Student: The target is an ATP-binding protein from Nocardiopsis.

Target sequence: MSSAYFDGRPDQVSRIRDWSRSATGLDHDSADPVMLVVSELVTNAVRHSASGSRYGRVRVTVEVLPGQVVLVSVTDDGPRPGRTTSLPRLPVHADELREGGHGLRLVNELSERWWWTGGAGGPLTVWSLIDPQRDLHRV

Starting minibinder: SKEKEKLRRLFAGFGGDPEDIIITIFRVLARRFKDNPKIANELLNAMKEVFKELGLKDPDELYEAFEKVKKQ

A model of the two together, with the target as the first chain:
Amino acid sequence: MSSAYFDGRPDQVSRIRDWSRSATGLDHDSADPVMLVVSELVTNAVRHSASGSRYGRVRVTVEVLPGQVVLVSVTDDGPRPGRTTSLPRLPVHADELREGGHGLRLVNELSERWWWTGGAGGPLTVWSLIDPQRDLHRV
Amino acid sequence: SKEKEKLRRLFAGFGGDPEDIIITIFRVLARRFKDNPKIANELLNAMKEVFKELGLKDPDELYEAFEKVKKQ
């Protein structure tokens, strides 16, 4: 398992994405869905939690399972003061897509399953299970 | 074995009792090795051992319960 903390700034997203590719040890094509999911989850954490505040951070984990199946997680710093936890949900309406809600739709498309733990006024962890070869197995 | 130890760390780190999530992981892994039943059975046996060590339900019972729901 690879784990690291990053500053919760938008300019760190490309660094976090590159780190996640290296953490998988997979070839570029197999690592692409992992990088995309990590990028979207980090962007969501920075946008909707204290991770995006001054001194905020995100924790990213990458675990490669047998057969090169990958489990990732992103843990935020919890809600900003005076705010409640913003639980992840898929956008279902065009207005939400206009507001930049495409990221979790991409996560849902690329994940075998995704879910969250924690919250309730504290850190929220969002998990994704990814099989980079899923489409090949369906053919 | 290395694979059993990876699974032990993974399941111990969830911070809850995510039995349905663990069964989903097993189903993905079994699908990944569908053309190699020896490896798929080895993974199933390793998962059963880790479930017993963590005090979780037998995965065969959980897998059968999920298959019933899918057929409904």

Tutor: All structures and outcomes here are computed predictions, with no laboratory measurement behind them.

Student: Which way does predicted binding move with the binder mutation L29Q?

Tutor: It stays about flat. Leu29, in helix 2, rests against the target's Val69, while the polar glutamine variant cannot be placed reliably, so contacts don't explain the tie. The starting design remains our reference, the best so far.

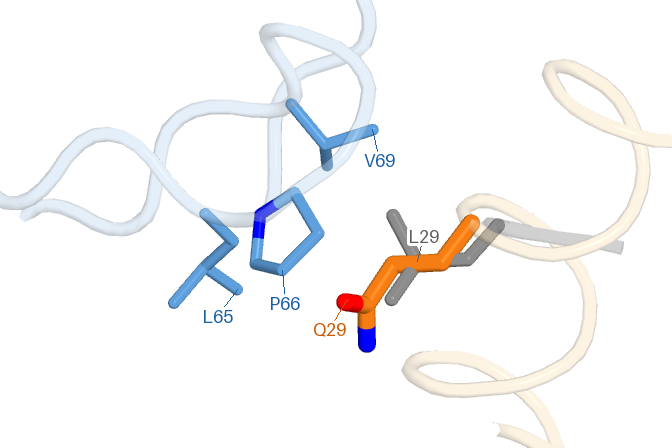
L29Q near target Leu65, Pro66 and Val69, with the old side chain gray, the new one orange and target residues blue. In every panel, a dashed line is a polar contact in that particular model; some don't hold up in repeat predictions, and the text doesn't count them.

Student: True or false: R32M with F33V changes predicted binding very little.

Tutor: False; it deteriorates. In helix 2, Arg32 hydrogen-bonds to the target's Gly67 backbone and Gln133 and touches its His137, while Phe33 covers target Pro66 and Gly67. The variant's placement is uncertain. Losing arginine's hydrogen bonds may matter, but neither mutation is isolated.

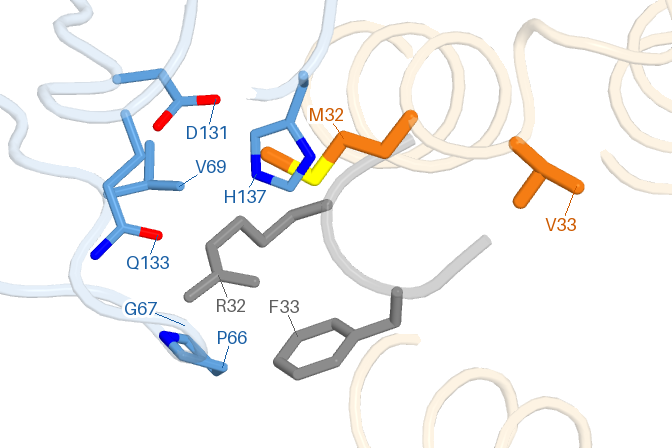
R32M and F33V overlaid on the reference pose, near target Pro66, Gly67, Gln133 and His137.

Student: Up, down or flat: predicted binding after L10F with T24Y?

Tutor: Down. Leu10, in helix 1, nestles against target Leu65 and Leu71, and Thr24, in helix 2, hydrogen-bonds to target Arg113. Aromatic rings might crowd either spot, though there is no dependable pose to show it.

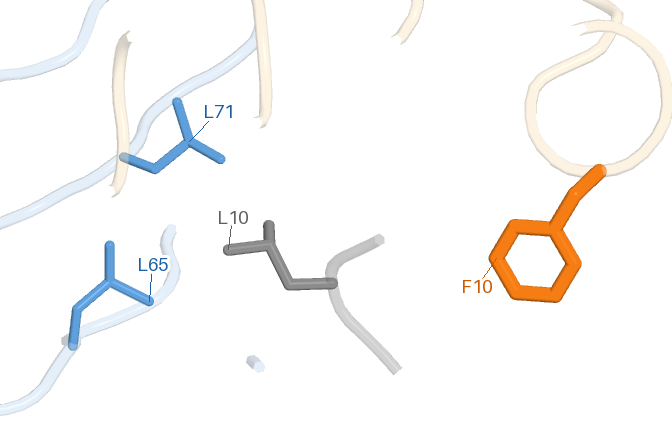
L10F overlaid on the reference pose, beside target Leu65 and Leu71.

Student: Is R32Y alone expected to increase affinity?

Tutor: No, a decrease is expected. Where the tyrosine sits is unclear, but it lacks arginine's charge and flexible reach, so it probably cannot reproduce the hydrogen bonds to the target's loops.

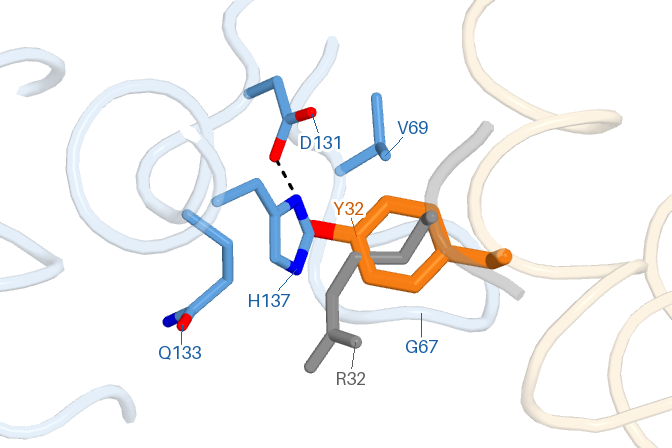
R32Y among target Gly67, Val69, Asp131, Gln133 and His137.

Student: Where does modelled binding go with L7F and D17Q?

Tutor: Upward, and this becomes the reference. Neither position 7 in helix 1 nor position 17 in the following loop holds a steady target contact, before or after. The binder's Lys6 does gain packing and a salt bridge with target Glu63, so the pair may act indirectly.

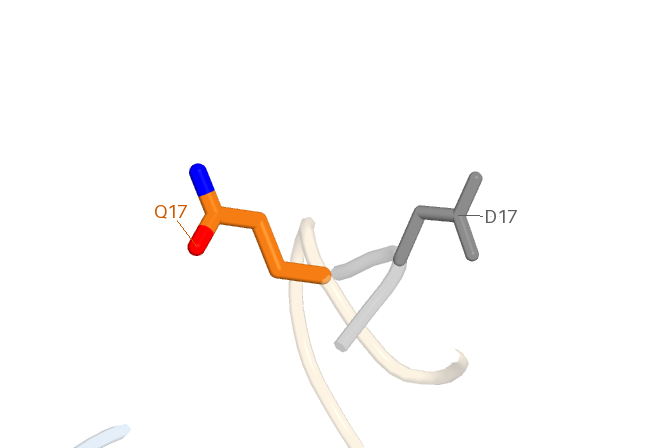
D17Q, with the old binder overlaid on the new pose and no target residue close enough to draw.

Student: True or false: K6R leaves predicted binding close to the reference.

Tutor: True, so Lys6 stays. Arginine preserves the positive charge and the salt bridge to target Glu63, which may explain the tie, although a hydrogen bond to the target's Val64 backbone disappears.

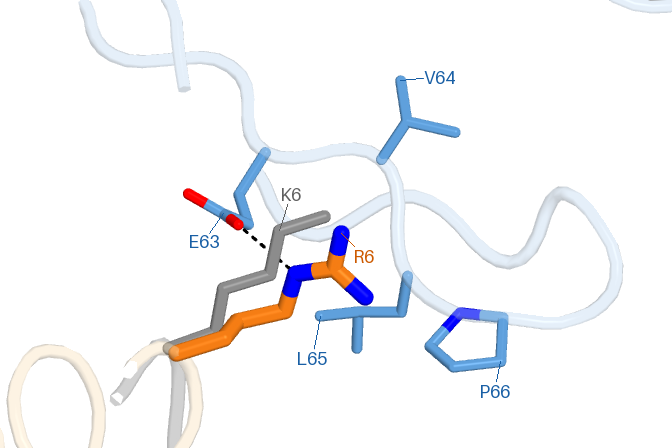
K6R beside target Glu63, Val64, Leu65 and Pro66.

Student: After E3D with I25R, is predicted binding up, down or flat?

Tutor: Down, by a lot. Glu3, in helix 1, only grazes target Pro66, whereas Ile25, in helix 2, sits against target Leu129. No reliable pose emerges, but pushing a charge into that hydrophobic contact is a plausible cause.

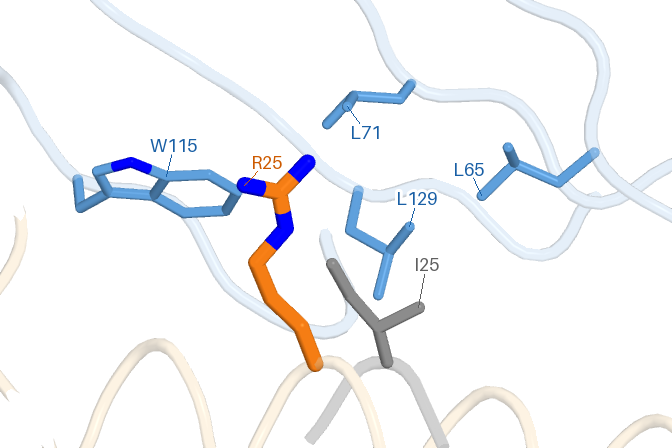
I25R overlaid on the reference pose, among target Leu65, Leu71, Trp115 and Leu129.

Student: Should we expect E3D by itself to raise affinity?

Tutor: No, little change is expected, and it isn't kept. The shorter acid brushes target Pro66 just as glutamate does. That points to I25R as the source of the previous round's drop.

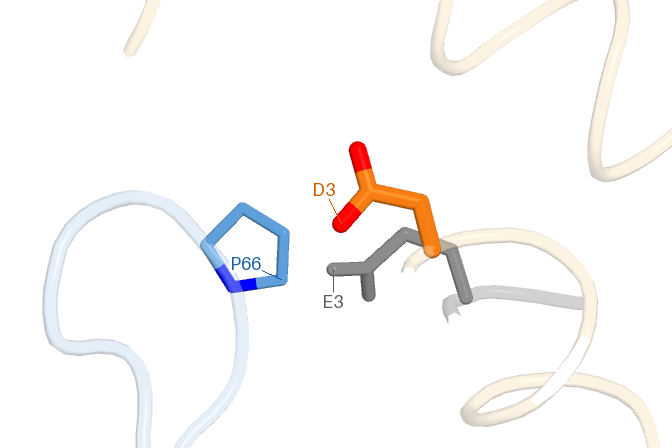
E3D beside target Pro66.

Student: In which direction does D35G move predicted binding?

Tutor: Upward, giving a new reference. This loop position has no lasting target contact either way, but glycine's flexibility may let the binder settle differently. Binder Leu10, Gln17 and Ile21 gain packing against target Pro66, Trp115 and Arg113, respectively, while Lys6 lets go of target Glu63 and Val64.

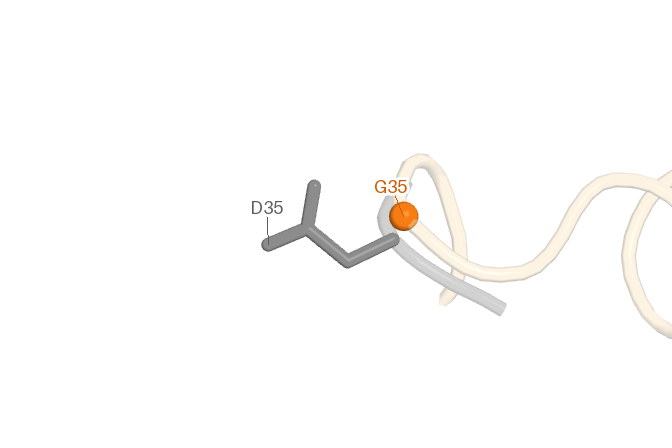
D35G, with no target residue near enough to show.

Student: True or false: G13A with Y63R hardly alters modelled binding.

Tutor: False; it weakens. Positions 13, in helix 1, and 63, in helix 4, make no steady target contact in either form. Binder Leu10 shifts from target Pro66 to Leu65, but that offers no clear explanation.

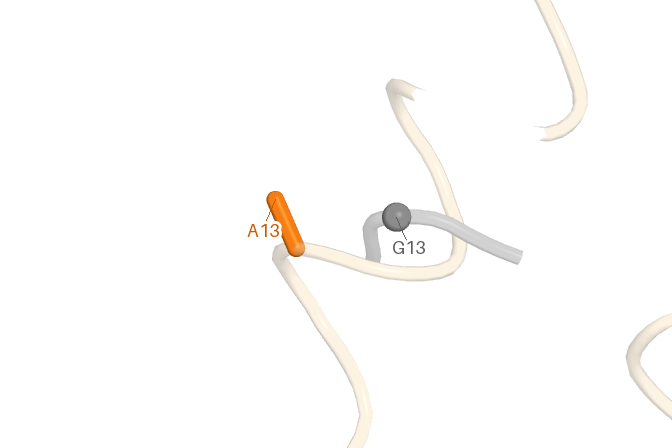
G13A, with no target residue within drawing range.

Student: Up, down or flat: predicted binding with K6R on the current reference?

Tutor: Down. Unlike the now disengaged lysine, arginine reaches target Glu63 and Val64. Binder Phe14 gains packing on target Trp115 and Trp127, and Leu10 trades target Pro66 for Leu71, but Gln17 loses its hydrogen bond and packing with target Trp115. The rearrangement may cost more than the added salt bridge provides.

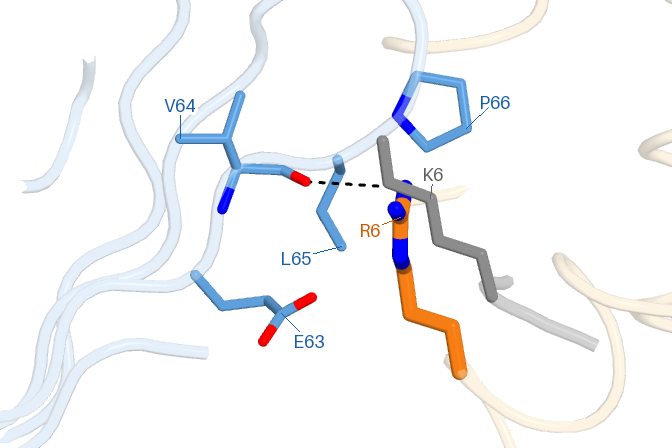
K6R near target Glu63, Val64, Leu65 and Pro66, with the old binder overlaid on the new pose.

Student: Is L29Q expected to increase affinity in this background?

Tutor: No, a large decrease is expected, and the variant has no trustworthy placement. Giving up leucine's hydrophobic contact with target Val69 may be responsible. Yet the same mutation is neutral in the first round, so its cost seems to depend on the rest of the binder.

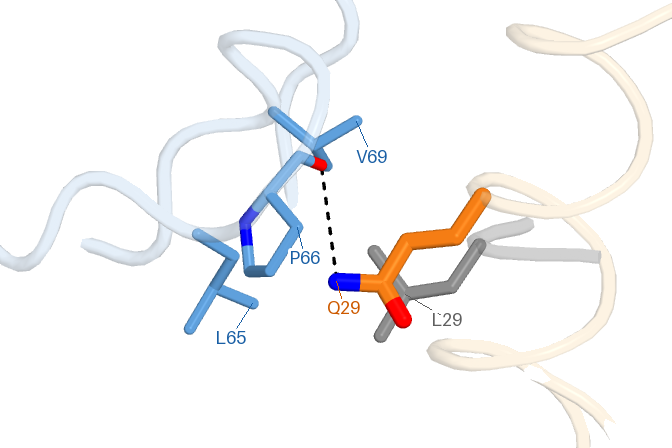
L29Q beside target Leu65, Pro66 and Val69.

Student: Which way does I39F take predicted binding?

Tutor: Downward. Neither side chain at this helix 3 position steadily touches the target, so the contacts give no reason. The larger ring might disturb the binder's own packing.

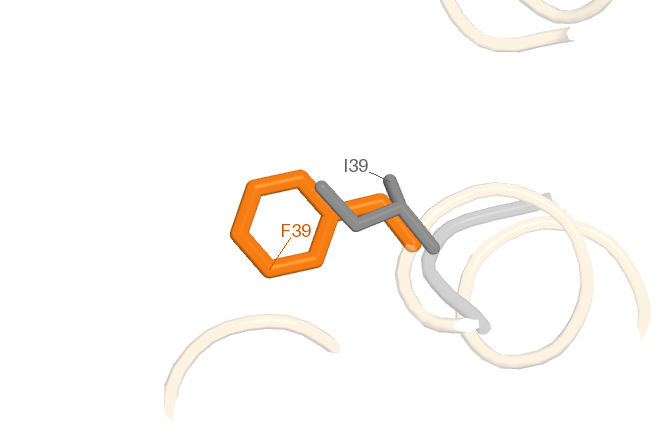
I39F, with no target residue close enough to appear.

Student: True or false: R31I makes little difference to predicted binding.

Tutor: False; it deteriorates. Arg31, in helix 2, forms salt bridges with target Glu112 and Asp131, while isoleucine finds no steady partner. That acidic patch appears to favor a long, positive side chain. Binder Leu10 also slides from target Pro66 to Leu65.

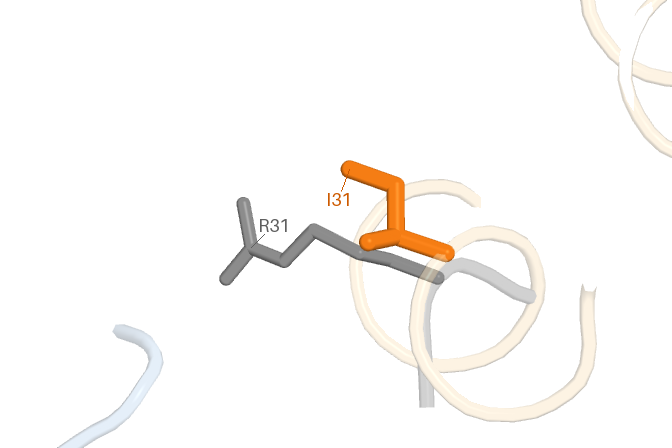
R31I, with the old binder overlaid on the new pose and no target residue near enough to draw.

Student: With T24D and L29Q together, is modelled binding up, down or flat?

Tutor: Flat, so the reference stands. Asp24 replaces threonine's hydrogen bond and packing at target Arg113 with a salt bridge. Gln29 gives up target Val69 but hydrogen-bonds to the backbone of target Pro66, a residue that binder Leu10 leaves. These polar contacts may offset the lost packing.

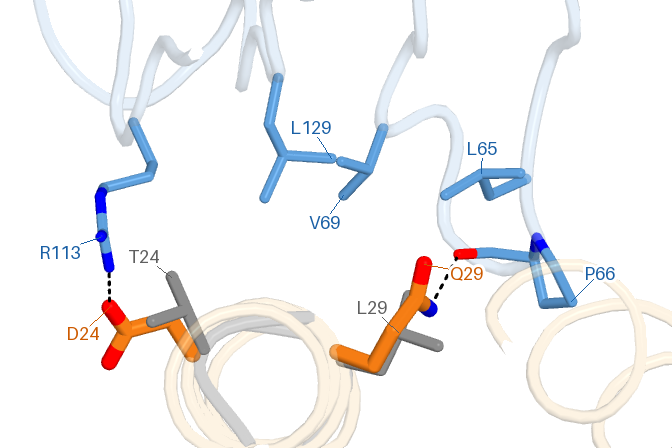
L29Q and T24D near target Leu65, Pro66, Val69, Arg113 and Leu129.

Student: Is T24D with M47F expected to increase affinity?

Tutor: Yes, an increase is expected, and both join the reference. Asp24 again pairs its negative charge with target Arg113, and Leu10 again leaves target Pro66. Position 47, in helix 3, has no steady target contact with either residue. The salt bridge is an appealing explanation, but Phe47 could contribute through the fold.

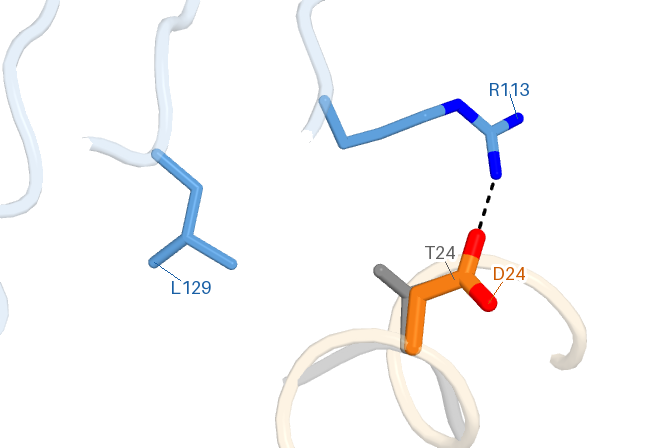
T24D beside target Arg113 and Leu129.

Student: Where does predicted binding move with D24T and I25V?

Tutor: Downward. Thr24 only skims target Arg113 and Leu129, and the salt bridge is gone. Val25 still meets target Leu129, but with a smaller side chain. Either change could account for the decline.

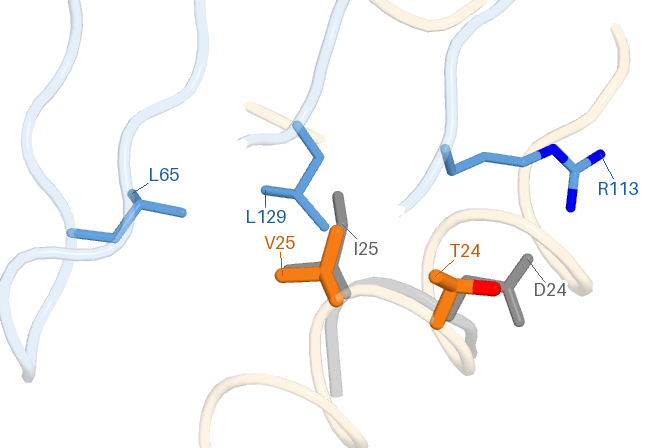
D24T and I25V near target Leu65, Arg113 and Leu129.

Student: True or false: F33L changes modelled binding very little.

Tutor: False; it improves, and the mutation is kept. Leucine holds on to target Pro66 while releasing Gly67. Binder Phe14 gains packing against target Trp115 and Trp127, and Gln17 against target Thr117. Gln17 and Arg32 lose hydrogen bonds to target Trp115 and Gln133, respectively, and Ile21 leaves target Arg113. The smaller side chain may let the binder sit better on the target's strands.

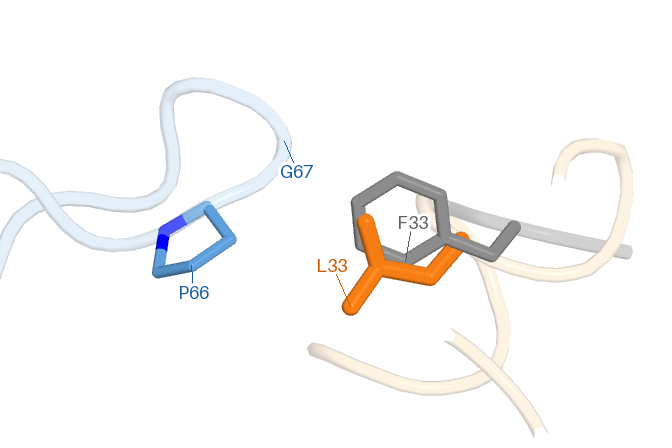
F33L beside target Pro66 and Gly67.

Student: Up, down or flat: predicted binding after G13A with D20S?

Tutor: Up, and both are carried forward. Ser20, in helix 2, hydrogen-bonds to target Arg113 in place of aspartate's salt bridge, while position 13 still has no steady contact. Alanine may stabilize helix 1, or a second acid near binder Asp24 may be unnecessary. G13A also appears in a losing pair, and neither mutation can take sole credit.

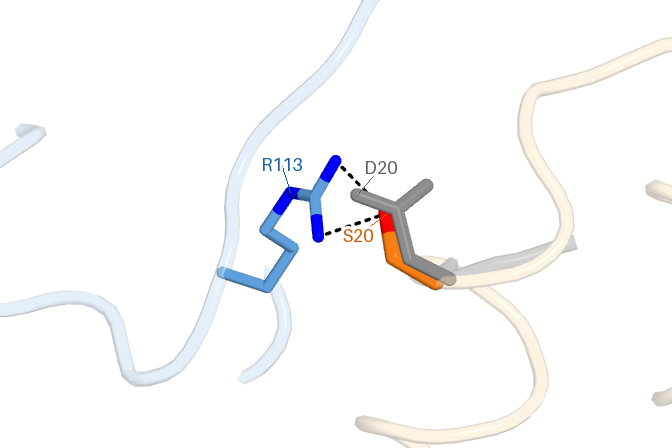
D20S beside target Arg113.

Student: Which design is best overall?

Tutor: The one carrying L7F, G13A, D17Q, D20S, T24D, F33L, D35G and M47F. Its predicted binding is far better than the starting design's, and its interface is modelled with confidence.

Final sequence: SKEKEKFRRLFAAFGGQPESIIIDIFRVLARRLKGNPKIANELLNAFKEVFKELGLKDPDELYEAFEKVKKQ

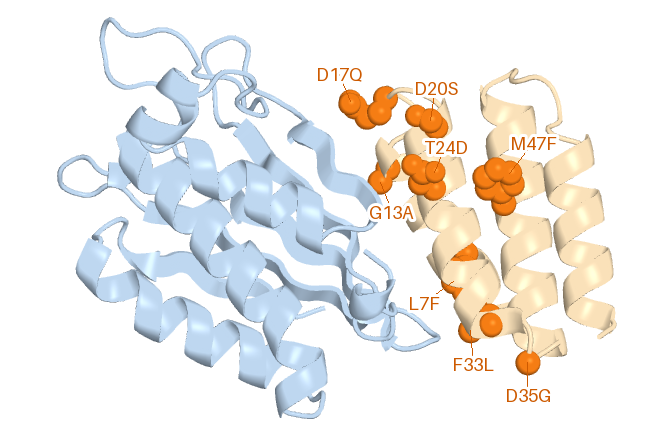
The whole final complex, with the target pale blue, the binder pale orange and side chains that differ from the start as orange spheres.

Student: What does this target want from a binder?

Tutor: The predictions favor a hydrophobic center, supplied largely by helix 2. Binder Ile21, Ile25, Val28 and Leu29 cover target Trp115, Leu129, Val69 and Leu65. From helix 1, Leu10 meets target Leu65, and Phe14 lies against target Leu71, Trp115 and Trp127. Binder Phe7 and Leu33 rest on target Pro66, with leucine preferred over phenylalanine at 33.

Around that center, they favor complementary polar groups: Arg31 for target Glu112 and Asp131, Arg32 for target Asp131 and Gln133, and an acid at 24 with a hydrogen-bonding serine at 20 for target Arg113. Away from the interface, glycine is favored at loop position 35.

They argue against a positive charge at binder position 25, uncharged replacements for Arg31 or Arg32, and phenylalanine at 39. Glutamine at 29 and arginine at 6 are neutral at best and harmful in another background, so a mutation needs judging afresh whenever the reference changes.